# Interface mutations in a minibinder against a spore coat protein

## The starting interface

The starting design was an 88-residue minibinder that laid its first and third helices across a loop-rich face of a spore coat protein from Rhodospirillaceae. All structures and binding outcomes described here were computed, not measured.

Target sequence: MKSGIIVFARLNSMRLPRKALIKIAGIRLIDRVLNRVQKAEGASITVVATTDTSLDDQLVEYLEGRDVYIYRGSGSDVALRAACCAKFHNLDCFVRISGDSPFIDSDLITRALLKYKTGSFDLVTNVFPRTFPRGVSVEVIKTQAIQRLLELTQQEFYTEHVTPYFYDNSDKFSIKNIFSNNVAFREANLAVDTPTDLKRINWILETFGEGLDLSLLAEKSNLWNSEQCD

Starting binder: GLSEEEEDEQFDLLKKNFKLVVRVYKEGKKKGKSLEEVEKAADKVIDKYIEENKDKILMSKEEFKKRQLDILKMNEDFLDQIMNSDNQ

Here is the predicted structure of the unmutated complex.
């Protein structure tokens, strides 16, 4: 059983141009994600999956100095890029990680991989239903399940966003959830998608440092929200 | 409190009920119902599910329902997308 972590990143972002390369408290967003995912246990490799369009040449060039694999594929069909990446690396399953998650939790990734090994699942996820903050999404996907997804649909919404197909068809797939009862998670947002997100994440890192666990990160995200409503 | 295994079992019940609520939203969208009508139908489905599964629920009905409603709140963007999307 060979598993990998696949971080999906590209430079085309309307709200934060060149988002993957933006520095947050001195460290680029993609590096923050990679530093955290590479601490997870249970995966053989880490791959950054990006597009084969020239816009992403600069991301690939930047990543050549890192201890990760790089996979380039379809610009628009993310499900195809994922399936081809997993096949190229002979992965039986992979963890789908967003490149906009600077606080991705390595223990959550490890826990999801362990849970995946306890049964015969198509997907182990913390987003259906979501009980964790935005920005710490972990989805362990069986390679055969994404191959089946590509056989079952050609709709652009599903090929672009991938996992909504599983959730919209949850009776057709074996899906196991990872959940939390922590009330601090309910309104917390740890992703970087907008300039306001960037300000919040910079504030957390500059004010409280690099070592907060997920519960404390969520609490600081909530504190930011309450103080900005002044 | 509940053991880790018991918490997993209770969450599996919450997940199944969440999937029933998703079905209510999808059926309501197809029938052209308003969000308010769908929310009322979902509340009835939640109450019926709790009654039908009371022997498996290891907390009060009120606590289980509160957890269910908190889950719906945390996933409201997903549920709203069902009501507003023509691609589903």
């Amino acid at each position: 059983m060979k598993s990998g972590i696949i971080v999906f990143a590209r430079l085309n972002s309307m709200r934060l141009p060149r988002k993957a390369l933006i520095k947050i408290a001195g460290i680029r967003l993609i590096d923050r994600v990679l530093n955290r995912v590479q601490k997870a246990e249970g995966a053989s490799i880490t791959v950054v999956a990006t597009t084969d369009t020239s816009l992403d040449d600069q991301l690939v060039e930047y990543l050549e100095g890192r201890d990760v694999y790089i996979y380039r594929g379809s610009g628009s069909d993310v499900a195809l890029r994922a399936a081809c990446c997993a096949k190229f690396h002979n992965l039986d399953c992979f963890v789908r990680i967003s490149g906009d998650s600077p606080f991705i939790d390595s223990d959550l990734i490890t826990r999801a991989l362990l849970k995946y090994k306890t049964g015969s699942f198509d997907l182990v996820t913390n987003v259906f239903p979501r009980t964790f903050p935005r920005g710490v999404s972990v989805e362990v996907i069986k390679t055969q399940a994404i191959q089946r997804l590509l056989e079952l649909t050609q709709q652009e919404f599903y090929t672009e966003h991938v996992t909504p197909y599983f959730y919209d068809n949850s009776d057709k797939f074996s899906i196991k959830n990872i959940f939390s009862n922590n009330v601090a998670f309910r309104e917390a947002n740890l992703a970087v998608d907008t300039p306001t997100d960037l300000k919040r994440i910079n504030w957390i890192l500059e004010t409280f440092g690099e070592g907060l666990d997920l519960s404390l990160l969520a609490e600081k995200s909530n504190l930011w929200n309450s103080e900005q409503c002044d | 409190g509940l053991s880790e295994e018991e918490e997993d079992e209770q969450f599996d019940l919450l997940k199944k009920n969440f999937k029933l609520v998703v079905r209510v939203y999808k059926e309501g969208k197809k029938k052209g119902k308003s969000l308010e009508e769908v929310e009322k139908a979902a509340d009835k489905v939640i109450d019926k599910y709790i009654e039908e599964n009371k022997d498996k629920i290891l907390m009060s009905k009120e606590e289980f329902k509160k957890r269910q409603l908190d889950i719906l709140k945390m996933n409201e963007d997903f549920l709203d997308q069902i009501m507003n999307s023509d691609n589903q």

Binder residues Phe11 and Phe18 of helix 1, with Ile71, Met74, Asn75 and Phe78 of helix 3, gathered around the target's Phe128–Phe132 loop. Around them, binder Asp8, Lys19, Lys26, Asp70 and Asp77 formed salt bridges. Each variant was compared with its parent, the best design up to that point.

## The central loop and its flanks

The first variant combined Glu7→Gly and Phe18→Pro in helix 1. Glu7 had hydrogen-bonded to target Asn181, and Phe18 had rested against target Phe128 and Pro129. Our model suggested that the pair severely hindered recognition of the target. No reliable binding arrangement emerged. Both new residues tend to destabilize helices, which may have compounded the loss of the aromatic ring.

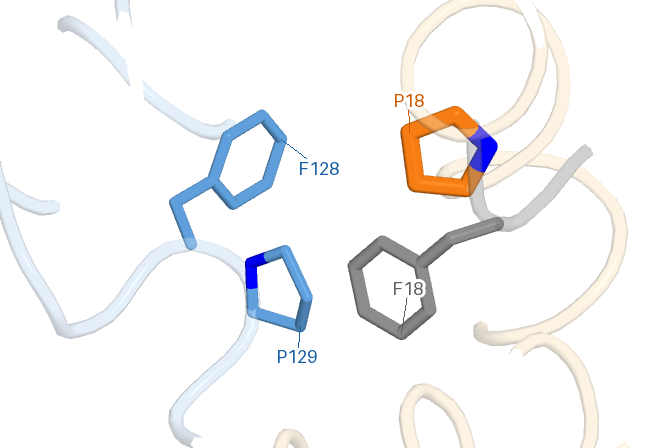
Phe18→Pro beside target Phe128 and Pro129, with the old side chain in gray, the new one in orange and target residues in blue. In every panel, a dashed line is a polar contact in that particular model; the text follows the consensus of the predictions, so the two can differ.

Lys19→His and Lys26→Asn replaced helix 1 lysines that paired with target Asp171 and Asp168, respectively. The variant behaved as a compromised binder in the predictions. His19 kept the lysine's contact with target Phe128, but Asn26 only grazed Asp168. Both salt bridges disappeared, a plausible cost beside this acidic patch.

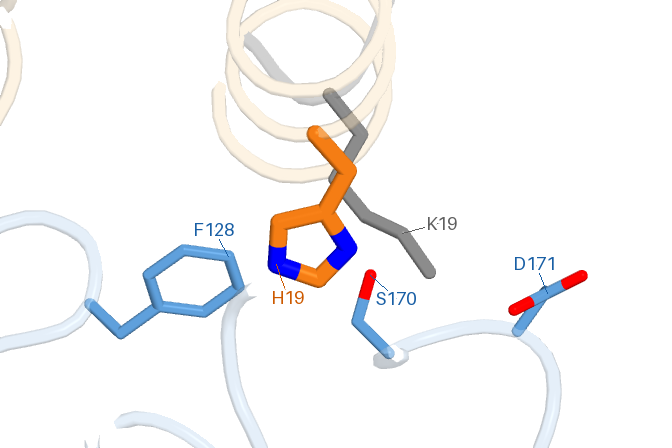
Lys19→His with target Phe128, Ser170 and Asp171.

Glu7→Gln neutralized the partner of target Asn181, while Ile71→Arg changed a helix 3 residue lying against target Pro129 and Thr131. This variant was predicted to be a much weaker binder than the parent. It could not be placed with confidence, perhaps because a long, charged arginine suited the closely packed loop poorly.

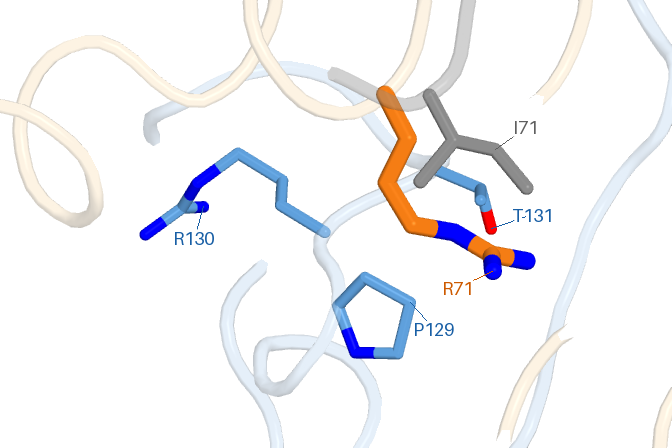
Ile71→Arg, overlaid on the parent's pose, with target Pro129, Arg130 and Thr131.

Lys26→Asp reversed the charge facing target Asp168, and Arg67→Asn shortened a helix 3 side chain that brushed target Asn181. The model indicated greatly impaired recognition. Asp26 made no stable contact, Asn67 scarcely reached target Arg186, and binder Phe11 lost its packing against the central loop. Repulsion between the two aspartates may have contributed.

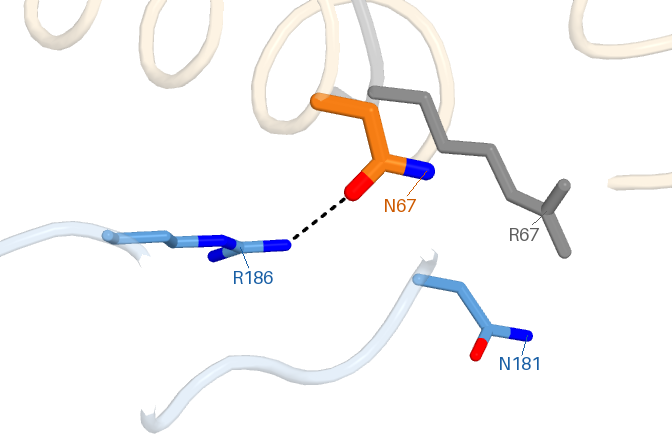
Arg67→Asn with target Asn181 and Arg186.

Phe11→Leu and Asn75→Tyr altered both sides of the interface. Phe11 had touched target Pro129, Thr131, Asn177 and Phe179, and Asn75 had hydrogen-bonded to the backbone of target Arg130. The variant behaved as a badly compromised binder in the model. It adopted a different pose, with both new residues against target Leu114 and its neighbors. The bulky tyrosine probably could not reproduce the small amide's fit to the loop.

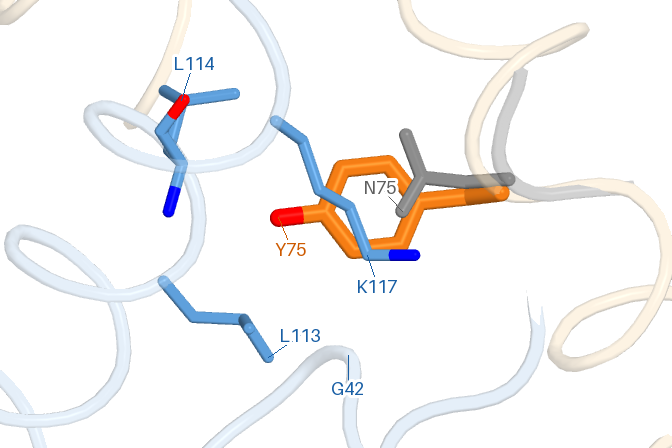
Asn75→Tyr, with the parent overlaid on the variant's pose, beside target Gly42, Leu113, Leu114 and Lys117.

Phe18→Ser and Phe78→Ile replaced the rings that met target Phe128 from either helix. Predicted binding was far weaker than the parent's. No dependable pose was found, consistent with aromatic packing around Phe128 anchoring the complex.

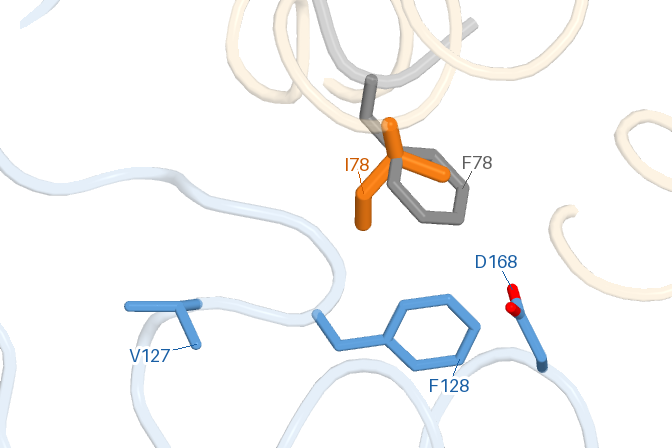
Phe78→Ile, overlaid on the parent's pose, with target Val127, Phe128 and Asp168.

## The target strand and the charged rim

Lys15→Trp changed a helix 1 residue hydrogen-bonded to the backbone of target Ile175, and Asp77→Glu lengthened the partner of target Arg134. Our model suggested that these mutations strongly hindered recognition. Glu77 kept the salt bridge, while Trp15 lay against target Ile175, Asn177 and Phe179 and bonded to the Phe128 backbone. These contacts did not readily explain the decline.

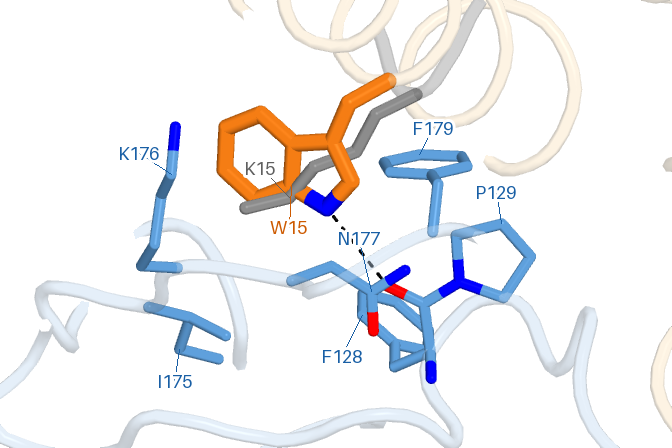
Lys15→Trp with target Phe128, Pro129, Ile175, Lys176, Asn177 and Phe179.

Phe11→Asn replaced the ring between target Pro129 and Phe179, and Asp70→Glu extended the helix 3 acid paired with target Arg186. The variant behaved as an improved binder in the predictions and became the parent. Asn11 retained only the Phe179 contact, and Glu70 kept its salt bridge. Binder Leu14 and Lys15 now also reached Phe179, and binder Asp8 gained a bridge to target Lys176. A smaller residue 11 may have let helix 1 settle against the strand, although neither mutation was tested alone.

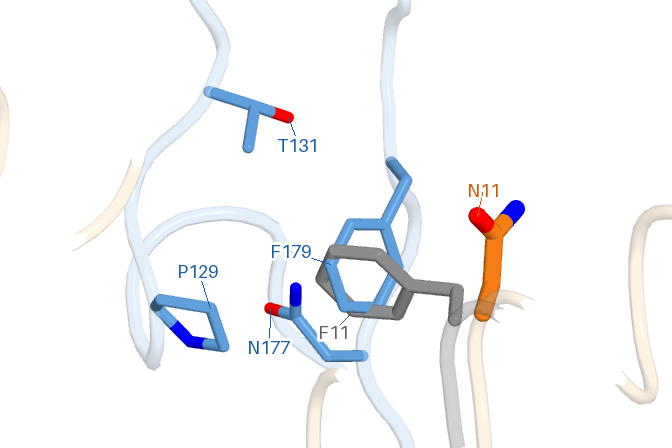
Phe11→Asn with target Pro129, Thr131, Asn177 and Phe179.

Asp8→Glu lengthened the acid bridging target Lys115 and Lys176, while Lys26→Leu replaced a lysine bonded to the backbone of target Asp168. The variant was a stronger predicted binder than the parent, and both mutations were carried forward. Glu8 held both bridges, Leu26 leaned on Asp168, and binder Val22 gained contact with target Phe128. Better packing or helix stability could explain the gain; lysine was evidently not required at position 26.

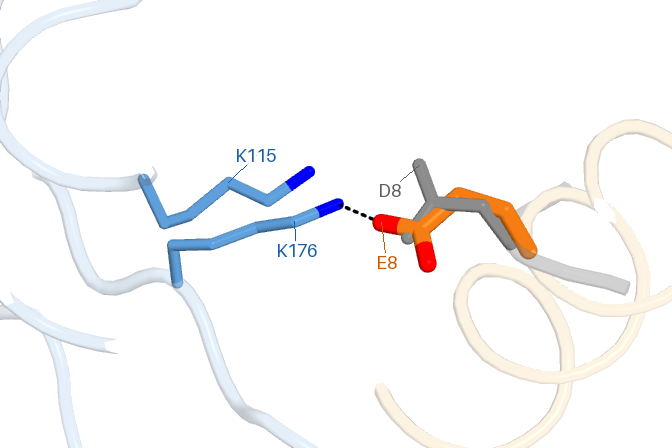
Asp8→Glu with target Lys115 and Lys176.

Glu8→His exchanged the acid facing those two lysines, and Leu14→Gln made a contact with target Phe179 polar. The model pointed to poorer recognition. Gln14 still touched Phe179, but His8 had no consistent partner, making the lost salt bridges a likely cause.

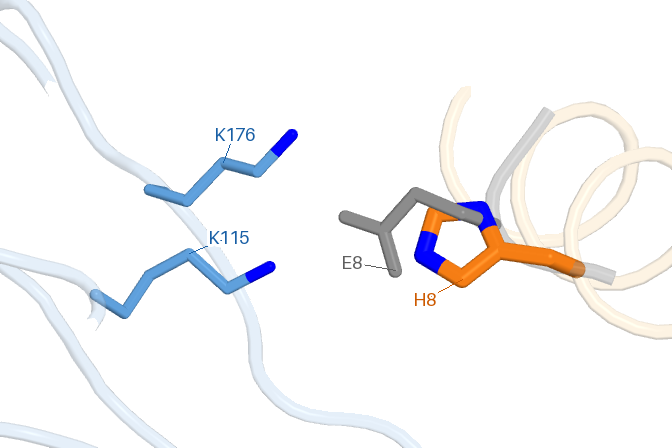
Glu8→His with target Lys115 and Lys176.

## The face of helix 1

Asn11→Ser and Phe18→Ala shortened the side chains facing target Phe179 and the Phe128–Pro129 pair, respectively. The variant was modelled as a severely compromised binder, with no convincing placement on the target. Every variant lacking Phe18 had fared this way, suggesting that its ring was central, though each carried a second mutation.

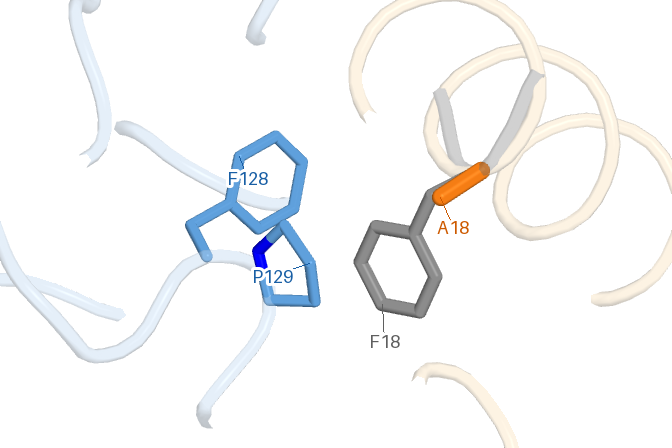
Phe18→Ala, overlaid on the parent's pose, with target Phe128 and Pro129.

Glu7→Phe replaced a residue that now only skimmed target Asn181, and Glu8→Asp restored the shorter acid opposite target Lys115 and Lys176. Predicted binding was about the same as that of the parent, which was retained. Phe7 rested on Asn181, while Asp8 bridged only to Lys115. The added packing may have offset the lost bridge, or both may have mattered little.

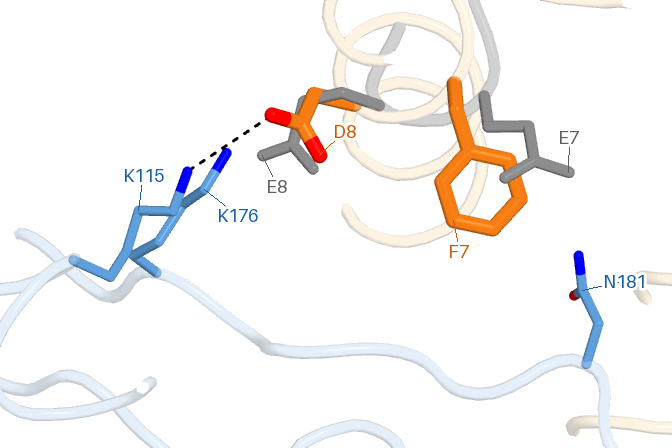
Glu7→Phe and Glu8→Asp with target Lys115, Lys176 and Asn181.

## The binder's C-terminal region and the middle of helix 1

Lys73→Tyr in helix 3 accompanied Asn87→Met in the binder's tail. Lys73 had made glancing contact with target Arg186, as had Asn87 with target Gln155 and Phe157. Our model suggested sharply reduced recognition. The binder shifted, placing Tyr73 against target Leu114 and Thr118 and Met87 near target Glu41. The slight original contacts offered little explanation, though the tyrosine may have favored a competing surface.

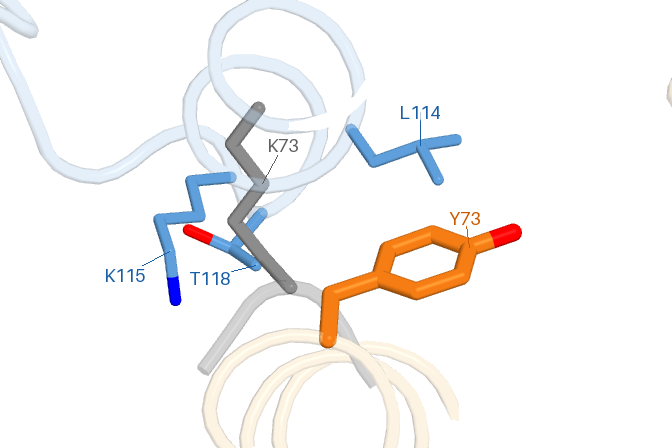
Lys73→Tyr, with the parent overlaid on the variant's pose, beside target Leu114, Lys115 and Thr118.

Lys15→Gln was paired with Asn87→Leu at the same tail position. Lys15 had lain against target Pro129, Asn177 and Phe179 while bonding to the Ile175 backbone. The variant behaved as an improved binder in the model and became the parent. Gln15 kept that packing and hydrogen-bonded to the backbones of target Phe128, Ile175 and Asn177, while Leu87 nestled against target Gln155, Phe157 and Tyr158. An amide can both donate and accept hydrogen bonds, which probably suited the exposed backbone, and leucine offered a nonpolar partner for the aromatic patch.

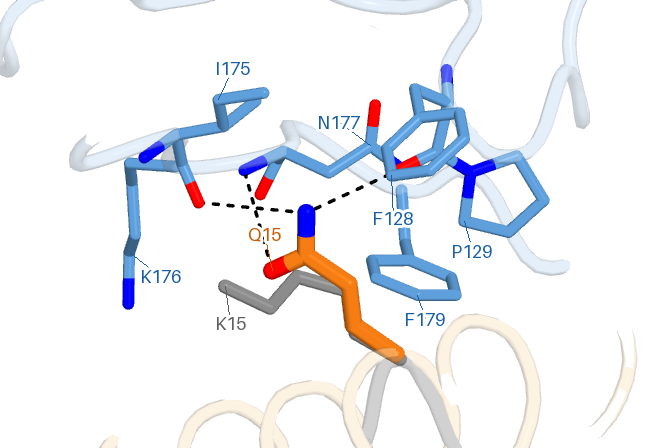
Lys15→Gln with target Phe128, Pro129, Ile175, Lys176, Asn177 and Phe179.

Lys19→Ser shortened a residue touching target Phe128, and Leu87→Ser replaced the leucine on the aromatic patch. This variant was essentially no different from the parent in predicted binding and was not adopted. Ser19 still met Phe128, Ser87 only brushed target Gln155, and binder Gln15 lost its bond to Phe128. The tolerance of serine suggested, without proving, that the preceding gain owed more to Gln15 than to Leu87.

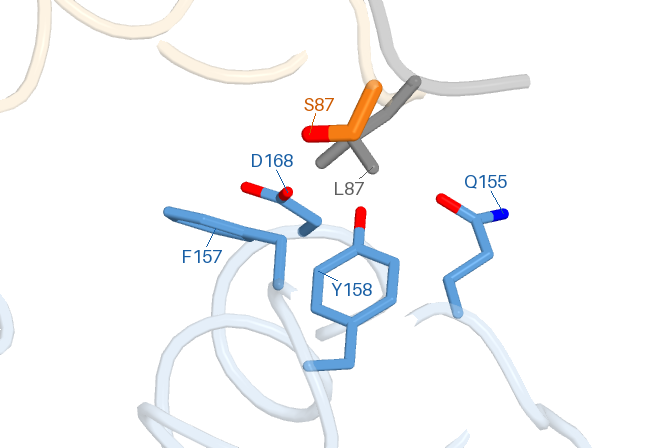
Leu87→Ser with target Gln155, Phe157, Tyr158 and Asp168.

## The whole interface

The best design carried Asp8→Glu, Phe11→Asn, Lys15→Gln, Lys26→Leu, Asp70→Glu and Asn87→Leu. It was predicted to bind far better than the starting design, with a confidently modelled interface.

Final binder: GLSEEEEEEQNDLLQKNFKLVVRVYLEGKKKGKSLEEVEKAADKVIDKYIEENKDKILMSKEEFKKRQLEILKMNEDFLDQIMNSDLQ

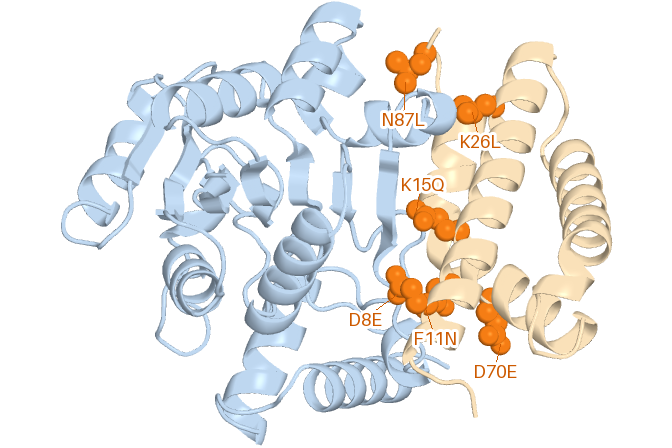
The final complex, with the target in pale blue, the binder in pale orange and side chains that differ from the start as orange spheres.

The predictions favored a binder that enclosed the target's Phe128–Thr131 segment with aromatic Phe18 and Phe78, nonpolar Ile71 and Met74, and a backbone-bonding Asn75. Along the target strand, they favored glutamine at binder position 15, with a compact Asn11 and Leu14 beside target Phe179. At the rim, the preferred design placed acids at binder positions 8, 70 and 77 opposite the target's lysines and arginines, and leucine at 26. Binder positions 7, 19 and 87 appeared more permissive.

Because mutations came in pairs, individual effects remained inferences. With that limit, the predictions argued against removing the central aromatic rings, putting helix breakers in helix 1, losing the acid at 8, or introducing an acid at 26, arginine at 71 or bulky aromatics at 15, 73 or 75.